# Mutations in a minibinder against flagellar protein FliS

The target was flagellar protein FliS: MESGNNIKNAEYIDKIDIVQKYIEKAWKSFILCEFDSGMKYFGNIMAGLDEIITCIANINNKLKLNININYMLEILQKLEKSITIKDYVYSADLLKYEIDPILRKWKELLA

The starting binder was: NSSGELSEEESEERSRRINEKREEIYLAIFKALAEQDEEHARKFNKVMAMAEEEGMNLAQTVAKLREELAQ

Co-folded model of the target and the binder:
């Protein structure tokens, strides 16, 4: 009956799943020093994550959930700096051990 | 311990500032990608030239970059 919210949540859960798969691929690529592949996956992650953050910020504002969006943005600032200095191991660690766990928590919120 | 007392205007302004900060960070990330990879550089330069020619704002520019990277 109220299928509109459930459809949007399911759509964003699917988007998070896709980004998490790209995070695993980018992490593996960077660890194996396959930087061309890693950078392609990284680009896909940034594109997908941008859309996810926009969604979470809207839900957070509408539902007053007190999600710390700025914490994710601070991690993204670190990620930008790490890519700029070509510290791909640190970039991979930020993706897998800081961003991915936040995405997992956001996915649980949407479920 | 907030009881959810933010007014609608305060909530919208907070959301607007978060979105602007996100867009600034993403532009910096896309620029960093462009400095390291030829394919990303081509896409970034294409969008930045379009943005200059058409007078696109930050939000439009980041959305277009996102679109290019999703391919």
């Amino acid at each position: 009956m109220e299928s509109g919210n459930n459809i949007k949540n399911a759509e964003y859960i699917d988007k998070i799943d896709i980004v998490q798969k790209y995070i695993e691929k980018a992490w593996k690529s960077f660890i194996l020093c396959e930087f061309d592949s890693g950078m392609k996956y990284f680009g896909n992650i940034m594109a997908g994550l941008d859309e996810i953050i926009t969604c979470i910020a809207n839900i957070n504002n509408k539902l007053k959930l007190n999600i710390n969006i700025n914490y994710m943005l601070e991690i993204l600032q670190k990620l930008e700096k790490s890519i700029t200095i070509k510290d791909y191991v640190y970039s991979a660690d930020l993706l897998k051990y800081e961003i991915d766990p936040i995405l997992r928590k956001w996915k649980e919120l949407l479920a | 311990n907030s009881s959810g007392e933010l007014s609608e205007e305060e909530s919208e302004e907070r959301s607007r500032r978060i979105n602007e900060k996100r867009e600034e960070i993403y532009l910096a990330i896309f620029k960093a990608l462009a400095e390291q990879d030829e394919e990303h550089a081509r896409k970034f330069n294409k969008v930045m030239a379009m943005a200059e020619e058409e007078g696109m704002n930050l939000a439009q520019t980041v959305a277009k970059l996102r679109e290019e990277l999703a391919q």

All structures and binding outcomes here came from computation, not measurement.

## S3E

With S3E, predicted binding stayed put. Position 3 lay in the binder's N-terminal loop, where neither serine nor glutamate made a lasting contact with FliS. The starting binder remained the parent sequence.

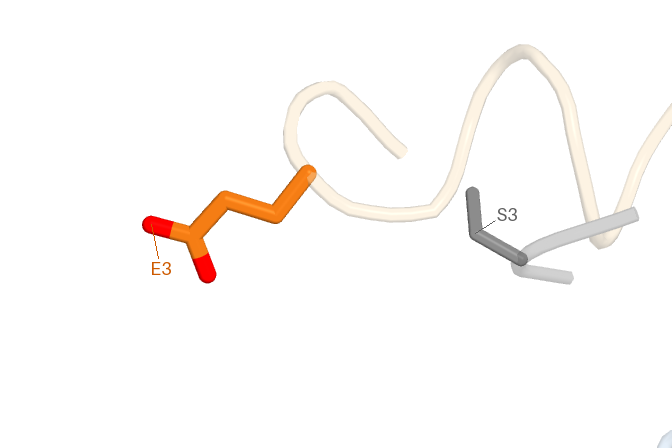
S3E with the old binder overlaid on the new pose, old side chain gray and new orange; target residues, blue in other close-ups, are too distant to appear. Throughout, dashed lines are the polar contacts of just the one model drawn; only those that persist from model to model count as bonds in the text.

## R22Y

Versus the parent sequence, the R22Y mutant was predicted to be the weaker binder. R22, on binder helix 1, had formed a salt bridge with target D50 and rested against I53 and L73. Tyrosine reached more of the target and hydrogen-bonded to its backbone at M46 and D50, but binder Y26 lost those same bonds. The mutant apparently gave up a charge pair only to compete with a neighbor.

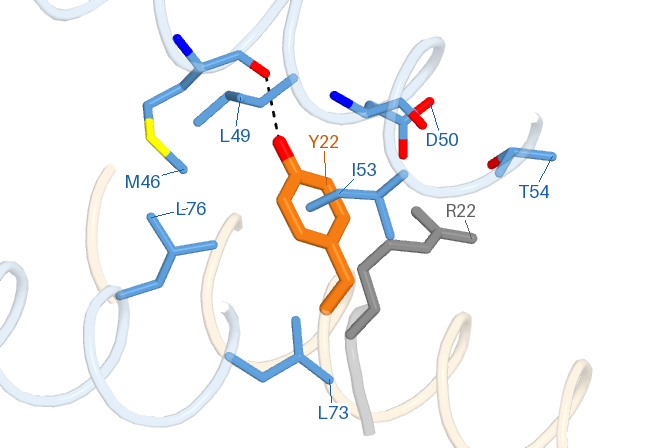
R22Y among target M46, D50, I53, L73 and L76.

## R66K

When the binder carried R66K, its computed affinity fell. From helix 3, lysine kept arginine's packing against target A47 and D50 and its salt bridge to D50, so the contacts did not explain the drop. Arginine's longer reach and broad guanidinium group may have suited the carboxylate better.

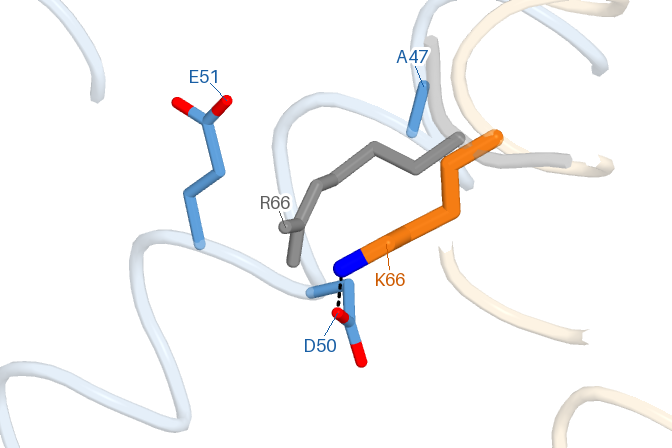
R66K beside target A47, D50 and E51.

## K21Y+I29H

Next came K21Y+I29H, which greatly diminished modelled binding and left no reliable placement for the binder. On helix 1, K21 had leaned on target L73, and I29 on target F42, M46, L76 and E80. A polar imidazole plausibly suited that largely hydrophobic patch poorly, although either mutation could have been responsible.

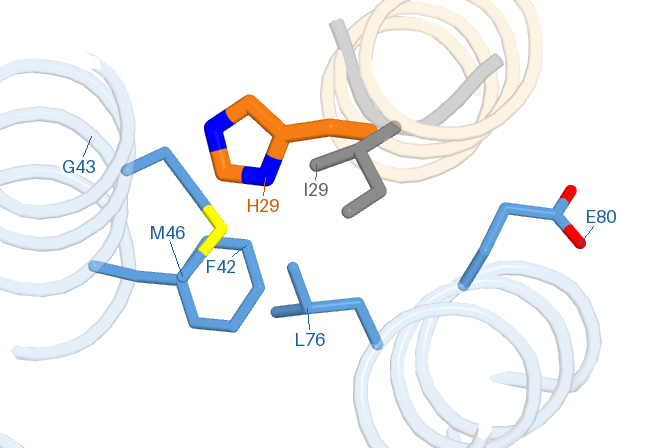
I29H overlaid on the earlier pose, with target F42, M46, L76 and E80.

## N19Y

N19Y merited a look because it severely impaired predicted binding. N19, on binder helix 1, had no persistent partner on FliS, yet the mutant could not be docked with confidence. No lost contact accounted for this; perhaps there was too little room for an aromatic ring.

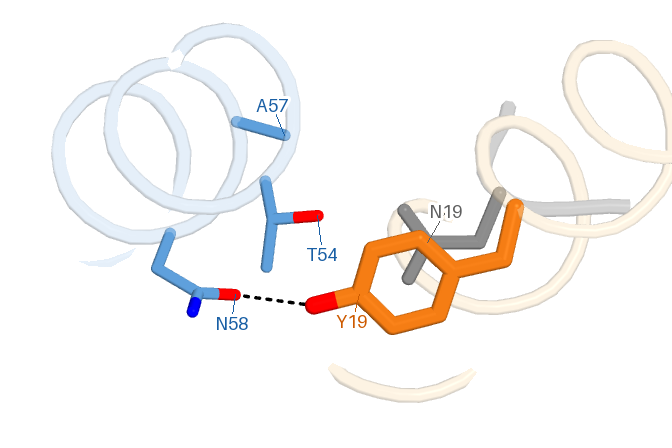
N19Y near target T54, A57 and N58.

## Y26V

With Y26V engineered in, the binder was predicted to be a far tighter partner. The tyrosine on helix 1 had touched target M46, D50 and L76 and hydrogen-bonded to the backbone of the first two. Valine kept only the packing against D50, while binder H40 gained a hydrogen bond to the backbone of target M39. Tyrosine may have been too bulky despite its contacts, and the smaller residue may have let the helices settle together. This mutant became the parent sequence.

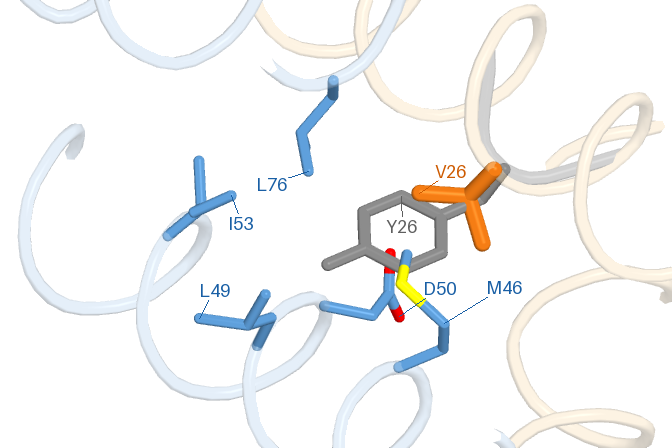
Y26V facing target M46, L49, D50, I53 and L76.

## H40W

With H40W, predicted binding went down. H40, on binder helix 2, had lain against target M39 and bonded to its backbone. Tryptophan held no stable contact, and new packing elsewhere, binder Q36 on target M39 and binder L69 on target A47, did not compensate. The indole was probably too large to take histidine's place.

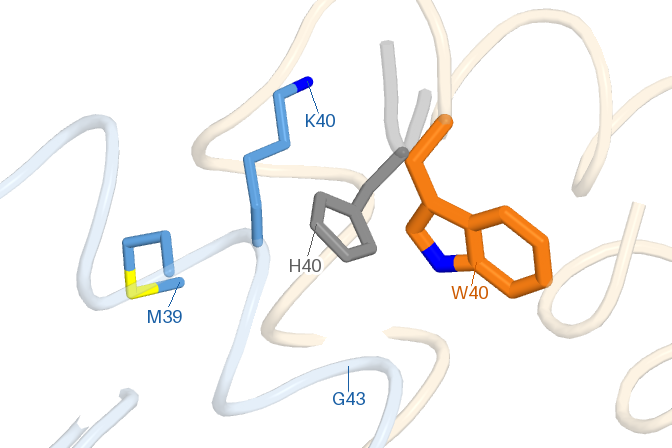
H40W beside target M39, K40 and G43.

## F30I+V62I

Against the parent sequence, F30I+V62I was computed to be much the weaker binder. F30, on binder helix 1, had covered target M46, a contact that isoleucine lost. At position 62 on helix 3, valine and isoleucine alike only grazed target D50. The bond from binder H40 to target M39 also disappeared, as did packing of binder R66 against target E51. Losing the aromatic–methionine pairing seemed the likelier cause, but neither mutation was tested alone.

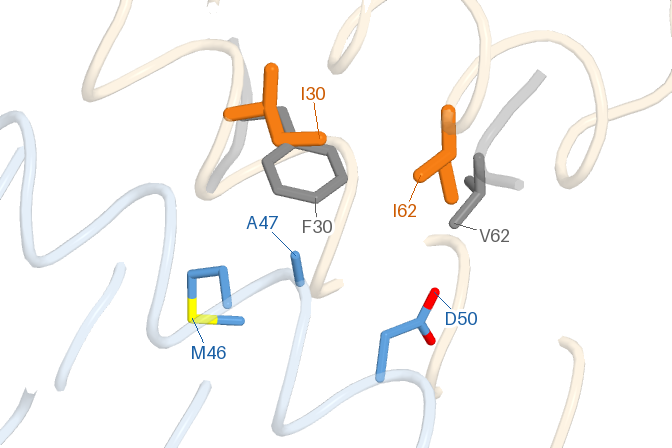
F30I+V62I with target M46, A47 and D50.

## R22M

Once the binder carried R22M, its expected affinity fell steeply, and no trustworthy complex emerged. In this parent sequence, R22 hydrogen-bonded to target T54 as well as pairing with D50 and lying along I53 and L73. Methionine could mimic arginine's aliphatic stem but not its charged tip. Together with R22Y, this suggested that hydrophobic packing could not replace those polar interactions.

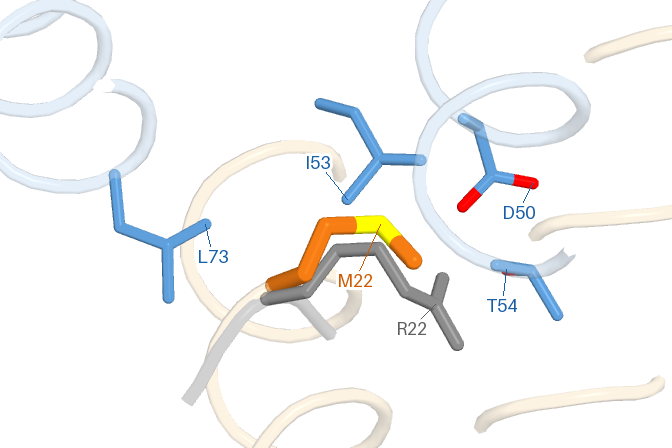
R22M among target D50, I53, T54 and L73.

## V62F

Next came V62F, which left modelled binding essentially unaffected. Phenylalanine on helix 3 made fuller contact with target D50 than valine had, but a nonpolar ring presumably gained little from a carboxylate. The parent sequence kept valine.

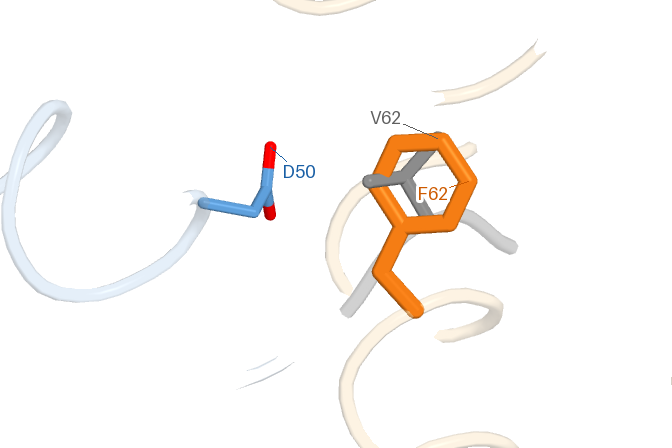
V62F beside target D50, with the old binder overlaid on the new pose.

## H40R

H40R deserved attention because it strongly impaired computed binding. Arginine gave up histidine's hold on target M39 and merely brushed target K40, while binder R66 lost its contact with target E51. As with tryptophan, size may have been the trouble, here perhaps compounded by a positive charge next to a lysine.

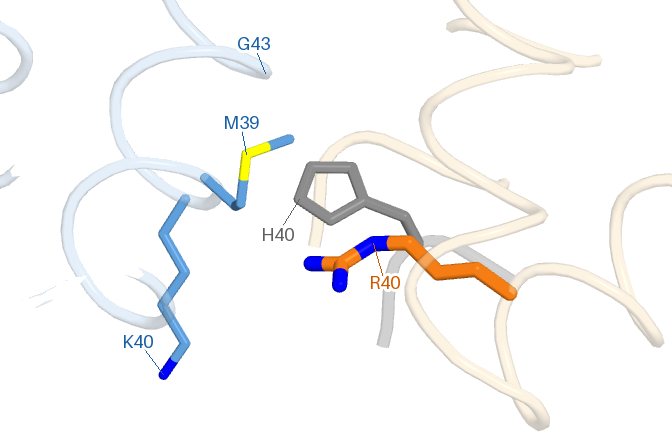
H40R near target M39, K40 and G43.

## L69F

With L69F built in, the binder was expected to be a tighter partner. Near the end of helix 3, leucine had only skimmed target G43, N44 and A47. Phenylalanine sat against G43, and its backbone hydrogen-bonded to N44. Glycine leaves an open patch on a helix, which the flat ring probably covered well. Binder A32 and L33 also met target I83, while L33's packing and H40's hydrogen bond to target M39 were lost. L69F joined Y26V in the parent sequence.

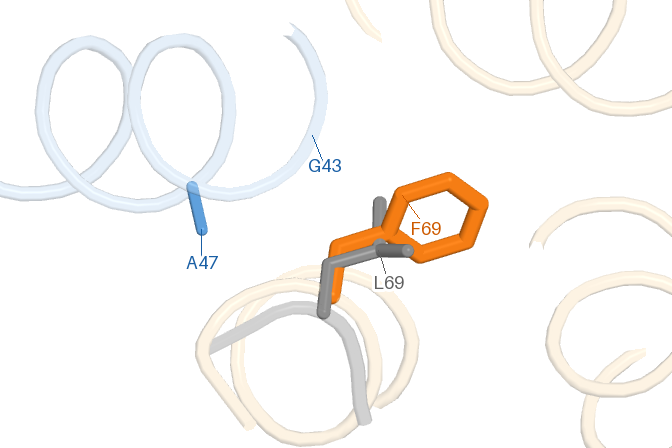
L69F with target G43 and A47.

## S15L+L27F

With S15L+L27F, predicted binding went up. Both positions lay on binder helix 1. S15 had scarcely reached target N61, whereas leucine nestled against both A57 and N61; position 27 had no regular target contact before or after. Added nonpolar packing at 15 was the more visible explanation, though an indirect contribution from F27 could not be excluded. Both mutations were carried forward.

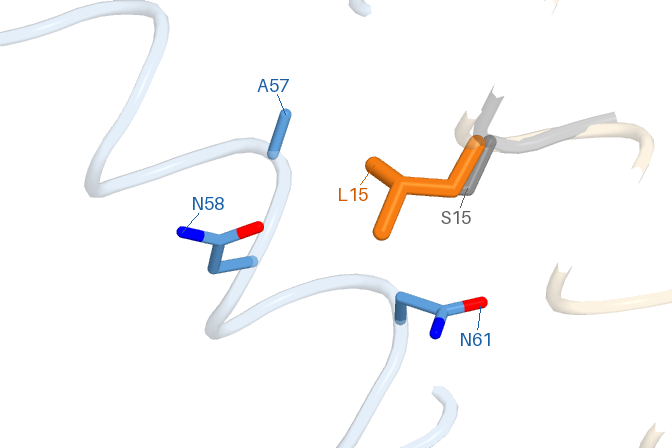
S15L beside target A57, N58 and N61.

## H40S

Versus the parent sequence, H40S was predicted to be an equally good binder, and it was not kept. By now binder H40 rested on target M39, K40 and G43 without its earlier hydrogen bond. Serine shed those contacts at no evident cost. That favored bulk as the problem with tryptophan and arginine, although they had been tested in an earlier parent sequence.

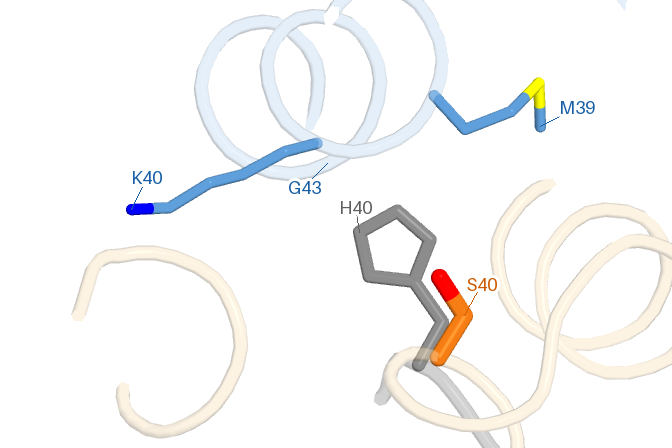
H40S with target M39, K40 and G43.

## Q36A

When the binder carried Q36A, its computed affinity held steady. At the end of helix 1, glutamine had touched target I83 and K86 and hydrogen-bonded to Y88 and the I83 backbone. Alanine simply abutted Y88. Hydrogen bonds at an interface rim often do little more than replace bonds to water, which may have applied here. The parent sequence retained Q36.

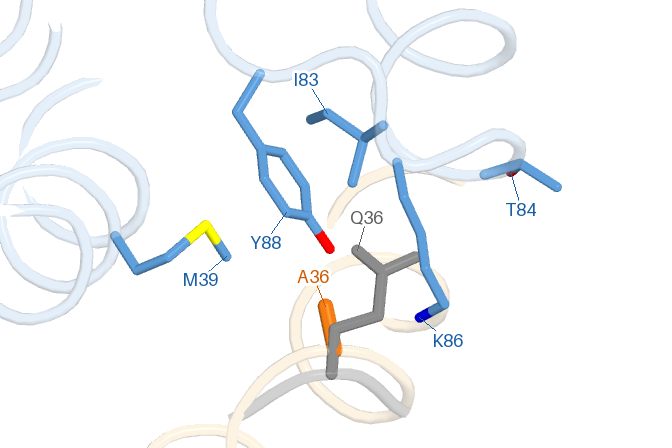
Q36A among target M39, I83, K86 and Y88.

## I29Y+L33K

Next came I29Y+L33K, which sharply diminished modelled binding and left the bound arrangement uncertain. On binder helix 1, I29 had fitted against target M46, L76 and E80, and L33 against target F42 and I83. Tyrosine may have crowded this surface, and lysine may have buried an unpaired charge, but their effects could not be separated.

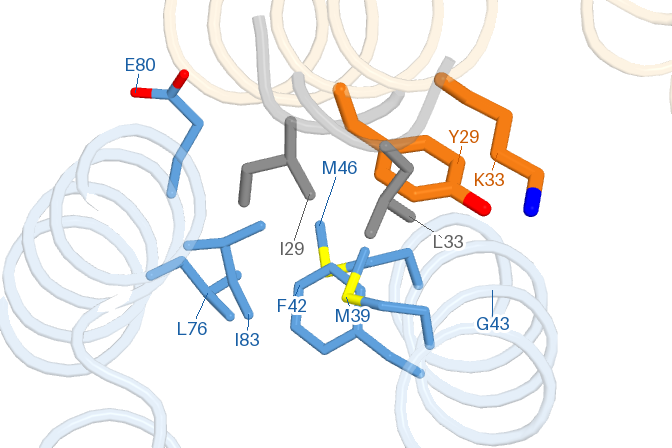
I29Y+L33K overlaid on the earlier pose, with target F42, M46, L76, E80 and I83.

## S15L+Y26V+L27F+L69F

The best design combined these mutations and was predicted to bind far better than the start, with a confidently modelled interface.

Its sequence was: NSSGELSEEESEERLRRINEKREEIVFAIFKALAEQDEEHARKFNKVMAMAEEEGMNLAQTVAKLREEFAQ

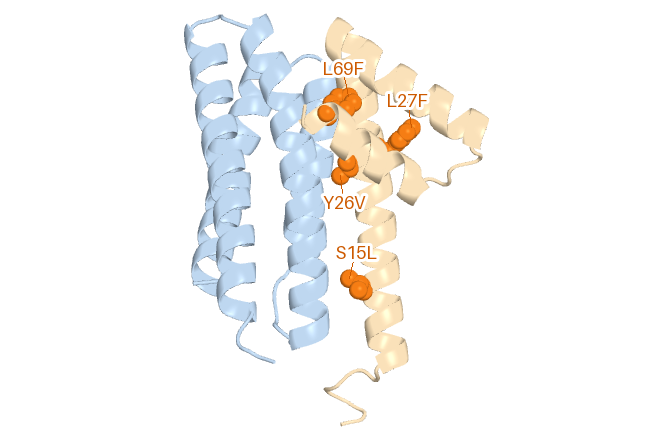
The final complex, with FliS pale blue, the binder pale orange and the mutated side chains as orange spheres.

## What FliS wanted from a binder

The predictions favored a largely hydrophobic face on binder helix 1, with I25, I29, F30 and L33 spread over target F42, M46, L73, L76 and I83. Beside it, they favored arginines at binder positions 22 and 66, both paired with target D50. They also preferred compact valine at binder 26, phenylalanine at 69 over target G43, and probably leucine at 15 against target A57 and N61, although that came only with L27F.

The predictions disfavored replacing either arginine, even with lysine at 66, and placing tyrosine at binder 19 or 26 or large side chains at 40. Double mutants that disturbed binder I29, F30 or L33 all fared much worse, while positions 3, 36 and 62 tolerated the single mutations tried. Overall, predicted affinity seemed to follow the fit of size and charge more closely than the sheer extent of contact.